# A nanobody against a bacterial toxin

The starting design is a nanobody of 118 residues, modelled against a bacterial toxin. Every structure and binding effect described here is a computational prediction, not a measurement. Residues are numbered sequentially along each chain, not by an antibody scheme.

Target: MADYRLSRLALADLKAIALYTRQTWGLAQAQQYLAELEEMILRLASNSHLGRACDEIRKGYRRIEQRRHVLFYRVRRSSRSAQSETVEIIRILHARMLPGEHLGEE

Starting design: QVQLVESGGGLVQPGGSLRLSCAASGFTFSFYFMNWYRQVPGQGLEWVTSILPGGGTAYADSVKGRFTVSRDNPKSTVSLQMNSLKPEDTGVYYCMADIDPYEEDYHWGQGTQVTVSS

Predicted structure:
């Protein structure tokens, strides 16, 4: 079973999205949208190739859109097992942001 | 009243393991981002790990591969399994809940002491 992790920046992105959505459209909308984002992440953990490669932005990165945001991620494989893939969510950026300005900020 | 109560701290030798637990009450636990922070003596508060309402996790680089956070939403608990403990992990570990749709403040527990020493 594929596993997933969030980078610290992706975690911060999710918390900011939750706060903004709650402040702007209220509790029900925030809960629903966060659930959709988490559901997409779970789908990526189960099938890491659902997104498209975006090596032109950063080698090894992939992306997938969820409504107003783009999830940028990479797939990491364990040297211990051919079955051990981990999806690492790098950033969750608004679709209008320029990816290059945000993806190099490790 | 919102309460977070940590437990499971103690004294352990380097290389050992501990499991911390945080029991939550007074709010809708399943909606919260849950977090572990630690305070090392003489230093500031350090973020350790977070877990999303749906179970996704993030870890500080210093604990990746050694610590595992989990949550049990029906029981309103979050746990931290700490393996391969080092003296540098010594500190007071705090449970924290944030992103509350009904309350806009962060909620902190009182902390539990973890001491890693020979």
């Amino acid at each position: 079973m594929a596993d997933y992790r969030l980078s610290r920046l992706a975690l911060a992105d999710l918390k900011a999205i939750a706060l903004y959505t709650r402040q702007t459209w209220g509790l029900a909308q925030a809960q629903q949208y966060l659930a959709e984002l988490e559901e997409m992440i779970l789908r990526l953990a189960s099938n890491s190739h659902l997104g498209r490669a975006c090596d032109e932005i950063r080698k090894g990165y992939r992306r997938i859109e969820q409504r107003r945001h783009v999830l940028f991620y990479r797939v990491r494989r364990s040297s211990r097992s051919a079955q051990s893939e981990t999806v690492e969510i790098i950033r969750i950026l608004h679709a209008r942001m320029l990816p290059g300005e945000h993806l190099g900020e490790e | 009243q919102v309460q977070l109560v940590e437990s499971g701290g103690g004294l352990v030798q380097p290389g050992g393991s501990l499991r911390l637990s945080c029991a939550a009450s007074g709010f809708t636990f399943s909606f919260y981002f849950m977090n572990w922070y630690r305070q090392v003596p003489g230093q500031g508060l350090e973020w350790v790990t977070s877990i999303l309402p749906g179970g996704g996790t993030a870890y500080a680089d210093s604990v990746k591969g050694r610590f595992t956070v989990s949550r049990d939403n029906p029981k309103s608990t979050v746990s931290l399994q700490m393996n391969s403990l080092k003296p540098e992990d010594t500190g007071v570990y705090y449970c924290m809940a944030d992103i509350d749709p009904y309350e806009e403040d962060y909620h902190w527990g009182q902390g539990t002491q973890v001491t890693v020493s020979s």

The nanobody lies across a helical face of the toxin and a neighbouring strand. Binder F33 rests on target L11, L14, K15 and L34, while binder W47, S50 and A58 also gather around target L11. Target K15 takes a hydrogen bond from binder N35 and a salt bridge from binder D98, and binder F31 leans on target Q31. In CDR2, L52 contacts target L6, L14 and E38, and the backbones of G54, G56 and T57 hydrogen-bond to target E38, Y4 and L6, respectively.

Each trial makes two replacements in the binder and is compared with the running best, initially the starting design.

## CDR2 and the target's strand

Trial 1 makes G56→D and T57→R, and predicted binding is much weaker. Both original residues hydrogen-bond to the target's strand through their backbones, whereas the variant has no reliable pose. Aspartate may be repelled by target E38 and arginine by target R5, but the two effects cannot be separated.

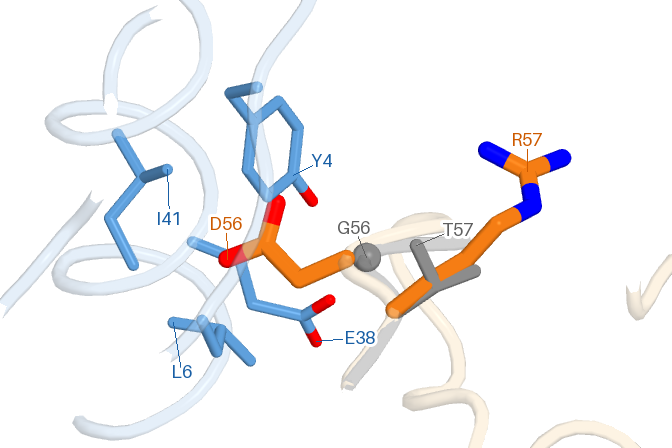
G56→D and T57→R on the earlier pose near target Y4, L6, E38 and I41, with old side chains gray, new ones orange and target residues blue. These views use one predicted model apiece and draw its polar contacts as dashes; the description keeps to bonds found in a majority of the models.

Trial 2, L52→K with D100→E, scores far below the running best. The leucine sits against target L6, L14 and E38, while the CDR3 aspartate only grazes target R22. The variant's placement is uncertain, but putting a charge among leucines seems the likelier cost.

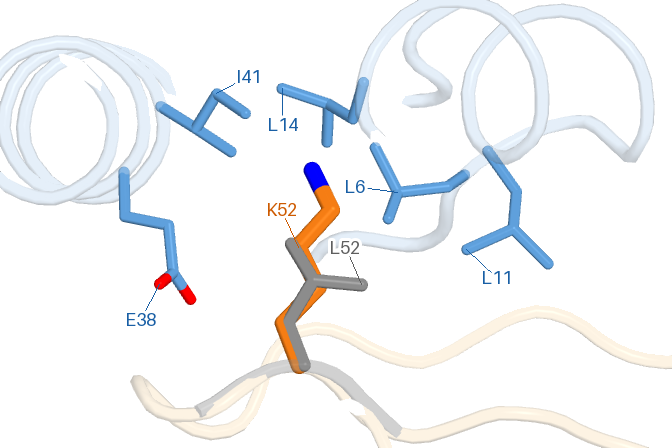
L52→K on the earlier pose, with target L6, L11, L14, E38 and I41.

In trial 3, G55→T and P101→Q leave predicted binding about the same. Threonine brushes target L42 as well as Y4 and E38, and glutamine reaches target L19, where proline had no lasting contact. Meanwhile binder L52 loses its packing on target L6 and L14, so gains and losses may cancel. Neither replacement is kept.

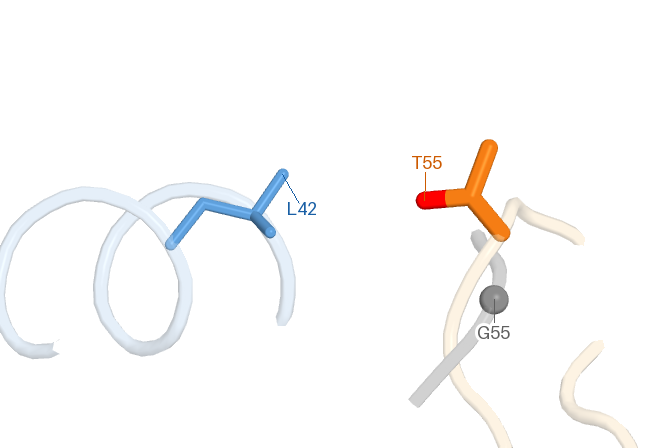
G55→T beside target L42.

Trial 4 pairs P53→G with E103→I and gives a poorer predicted binder. Proline only skims target E38, and the glutamate makes no steady contact. With no dependable new pose, contacts explain little, though glycine may loosen a loop that proline holds in shape.

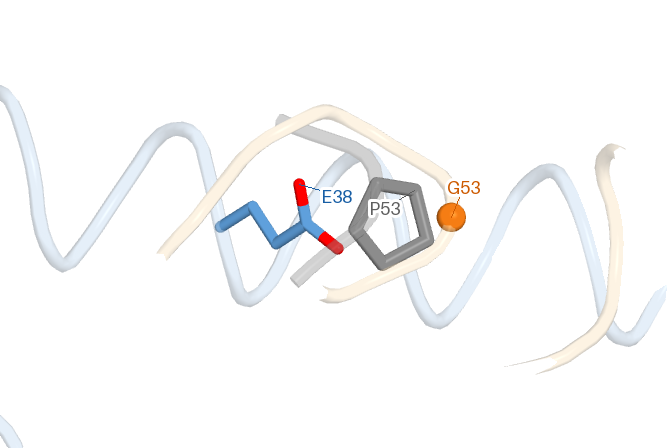
P53→G beside target E38.

With P53→S and G55→P in trial 5, predicted binding is weaker. Both original residues lie lightly against target E38, and the variant cannot be placed with confidence. Moving the proline changes which backbone angles are available, which could distort the CDR2 turn.

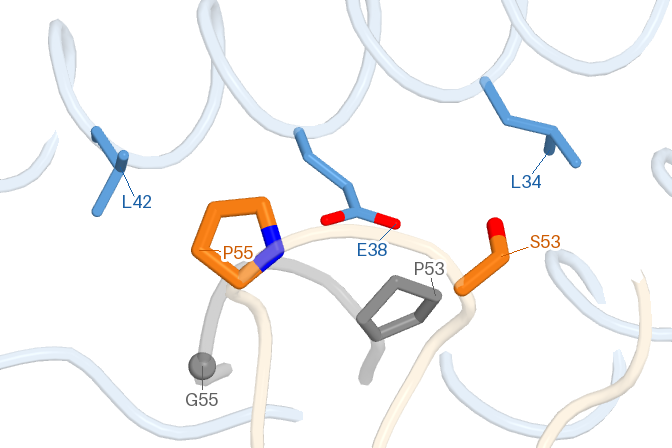
P53→S and G55→P near target L34, E38 and L42.

Trial 6, G54→A with E104→G, scores level with the running best. Alanine retains the backbone hydrogen bond to target E38 and adds packing on it, while binder position 104 has no steady contact before or after. A methyl group apparently fits at 54, but the pair is not carried forward.

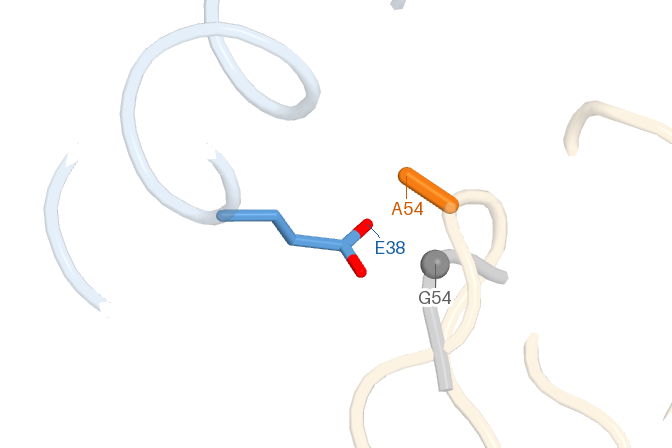
G54→A beside target E38.

Trial 7 combines G55→N and A58→G, yielding a far poorer predicted binder. The glycine at 55 scarcely meets the target, but the alanine nestles against target L6 and L11. No trustworthy pose emerges. Since position 55 tolerates threonine, losing the methyl at 58 is a plausible cause, though untested alone.

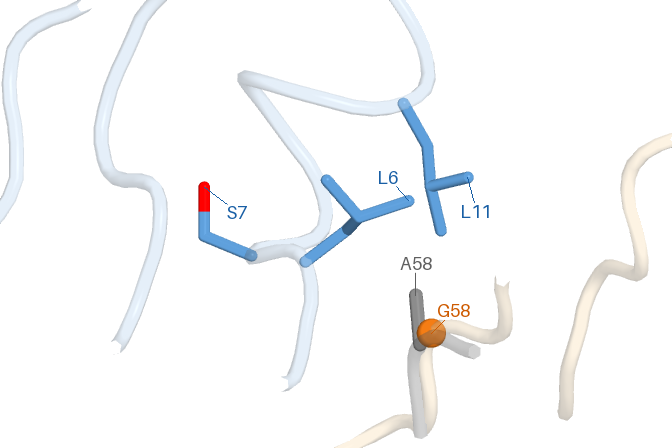
A58→G near target L6, S7 and L11.

## The leucine patch and its borders

Trial 8 introduces F33→L and S50→V, and the variant scores far below the running best. The ring spans target L11, L14, K15 and L34, with the serine also against L11. The new pose is unresolved. Valine may crowd a space that fits serine, perhaps compounded by the change of shape at 33.

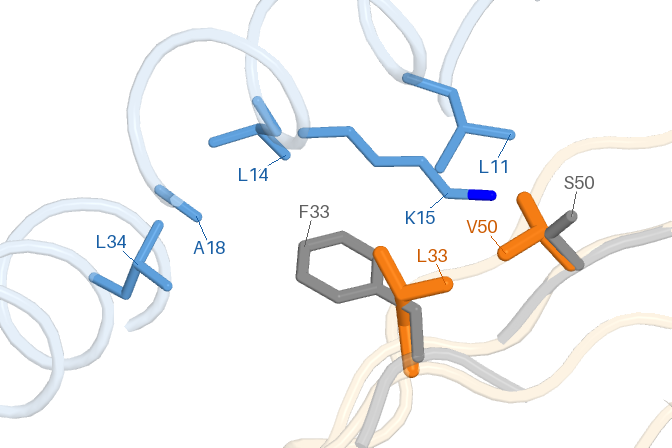
F33→L and S50→V on the earlier pose, with target L11, L14, K15, A18 and L34.

For trial 9, P53→N and A58→S, predicted binding is much weaker. The proline lightly touches target E38 and the alanine contacts target L6 and L11, but the variant has no dependable placement. A hydroxyl may suit those leucines poorly, and CDR2 again loses its proline.

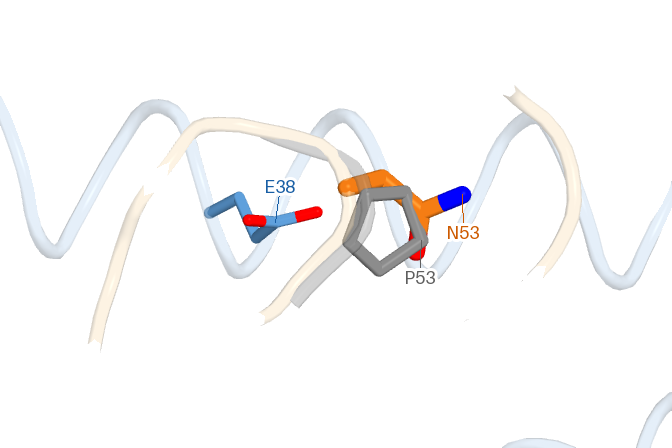
P53→N on the earlier pose, beside target E38.

G54→I and T57→F make trial 10 a far poorer predicted binder. The original backbones hydrogen-bond to target E38 and L6, and the variant's pose is uncertain. Position 54 accepts alanine, but branched isoleucine may be too much for the turn, or the new ring may disturb the strand pairing.

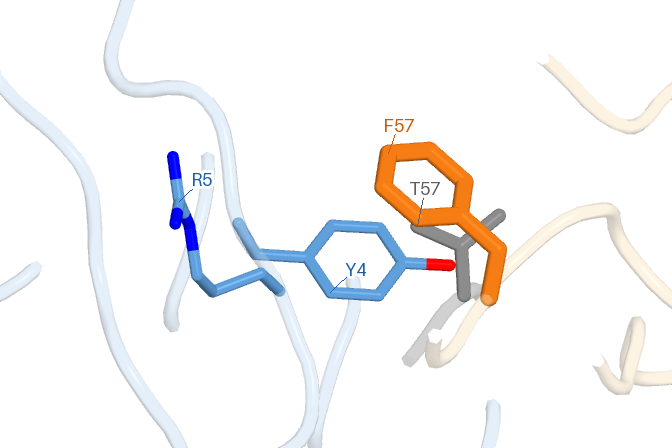
T57→F near target Y4 and R5.

Trial 11 tests P53→F and Y102→R, which score below the running best. The old side chains only graze target E38 and R22, respectively, and no firm pose is found for the new ones. Arginine near target R22 could be repulsive. Four different substitutes for P53 now appear in poorer variants, suggesting a structural role, although each comes with a second replacement.

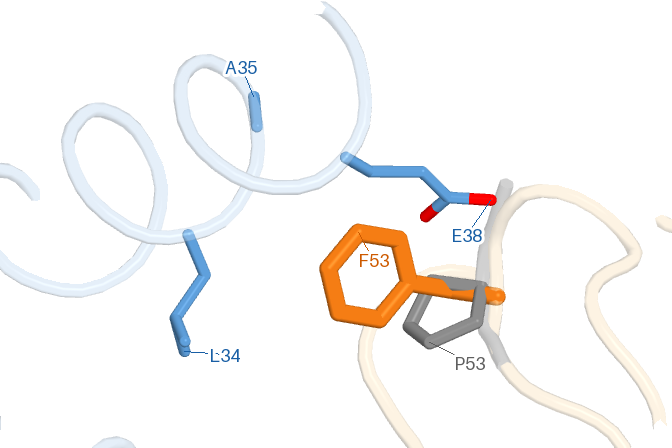
P53→F near target L34, A35 and E38.

## The loops around R22, Q31 and E38 of the target

Trial 12 makes Y59→W and P101→K, and predicted binding is stronger. Tyrosine brushes target R5 and L6, yet neither new side chain holds a steady contact. Binder Y32 gains a hydrogen bond to target R22, hinting at an indirect shift, but local contacts do not explain the result. This variant becomes the running best.

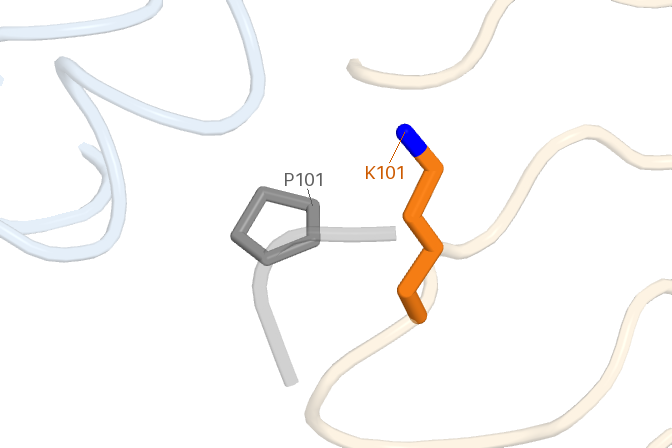
P101→K, with the old binder laid onto the new pose and no target residue close enough to draw.

In trial 13, F33→S and S50→G score far below the new running best. Here the ring covers target L11, L14 and K15, and the serine adjoins L11. The variant has no reliable pose. Shrinking both side chains together probably leaves the patch poorly filled.

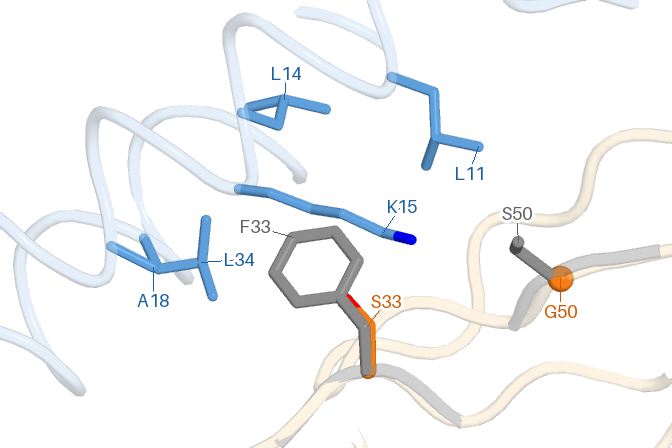
F33→S and S50→G on the earlier pose, with target L11, L14, K15, A18 and L34.

Trial 14, G56→A with D100→G, gives a better predicted binder. The glycine at 56 by now only skims target Y4 and E38, whereas alanine packs against E38 and hydrogen-bonds to it through the backbone, as binder G55 now does too. At 100, packing on target L19 fades to light contact with K15 and L19.

Elsewhere, binder F33 gains target A18 and binder I99 gains target R22, while binder F31 loses target R22 and A30, and the Y32 hydrogen bond disappears. A snugger CDR2 may outweigh these losses, though either replacement could be responsible. Both are kept.

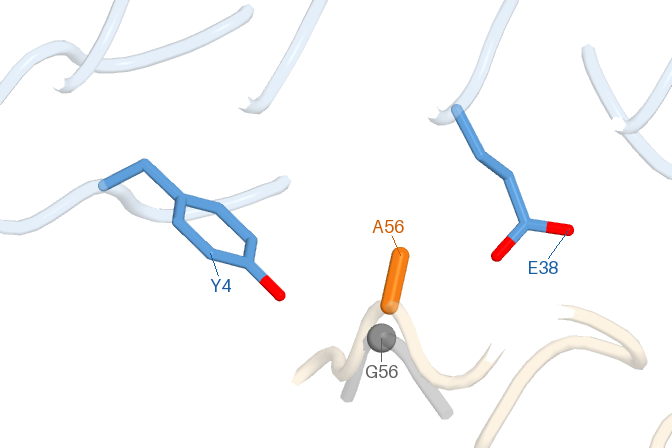
G56→A near target Y4 and E38.

Trial 15 brings F31→N and A56→V, and it scores above the running best. Asparagine preserves the ring's packing on target L27 and Q31 and adds a hydrogen bond to Q31. Valine keeps the alanine's contacts with target E38 while reaching Y4 and L42. The polar match and the fuller nonpolar fit could each contribute, and both are carried forward.

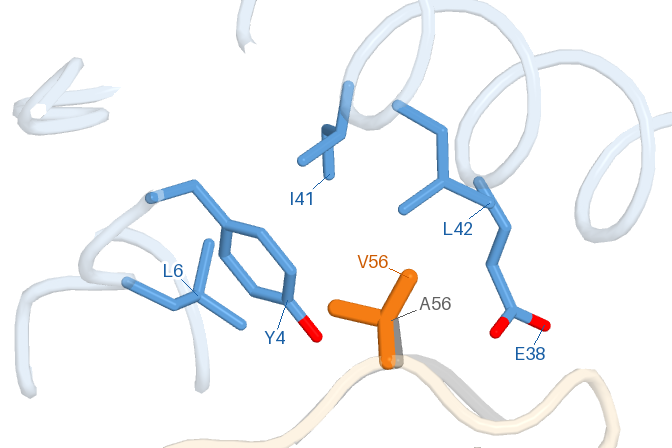
A56→V among target Y4, L6, E38, I41 and L42.

With F33→V and I99→T in trial 16, predicted binding is essentially unchanged. Of the ring's contacts with target L11, L14, K15, A18 and L34, valine retains only K15. Threonine merely brushes target L19 and R22, where isoleucine packed on R22. Binder Y32 now rests on that arginine, and binder N31 loses its hydrogen bond.

The contacts do not explain why so much loss costs so little. The ring appears dispensable in this background, which casts some suspicion on position 50 in trials 8 and 13. The pair is not kept.

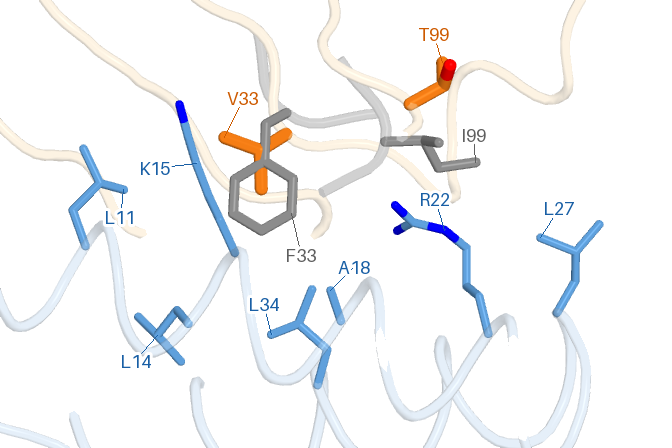
F33→V and I99→T with target L11, L14, K15, A18, R22, L27 and L34.

## The whole interface

The best design is that of trial 15, a far better predicted binder than the start, with a confidently modelled interface. It carries F31→N, G56→V, Y59→W, D100→G and P101→K.

Final design: QVQLVESGGGLVQPGGSLRLSCAASGFTFSNYFMNWYRQVPGQGLEWVTSILPGGVTAWADSVKGRFTVSRDNPKSTVSLQMNSLKPEDTGVYYCMADIGKYEEDYHWGQGTQVTVSS

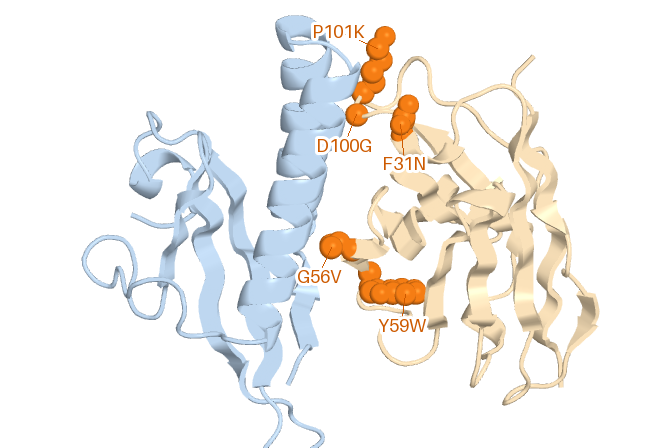
The final complex, with the target pale blue, the binder pale orange and side chains that differ from the start as orange spheres.

The predictions favor close, mostly nonpolar cover of target L6, L11, L14 and L34, supplied by binder F33, W47, S50, L52, P53 and A58. They support keeping serine at 50, leucine at 52, proline at 53 and alanine at 58, while 33 allows some latitude. Target E38 is met by backbone hydrogen bonds from binder 54 to 56, and target Y4 by the backbone of T57. Position 54 seems to need a small residue, and 56 a compact hydrophobic one such as valine.

Around this centre, the favored design pairs binder N35 and D98 with target K15, binder N31 with target Q31, and binder D61 with target R5, although binder K64 puts a like charge nearby. Binder I99 and K101 lie against target R22 and L19.

The predictions argue against new charges at binder 52, 56 or 57, bulk at 54 or 57, removing P53, and changing 33 and 50 together. Because every replacement comes in a pair, these preferences for single positions remain inferences.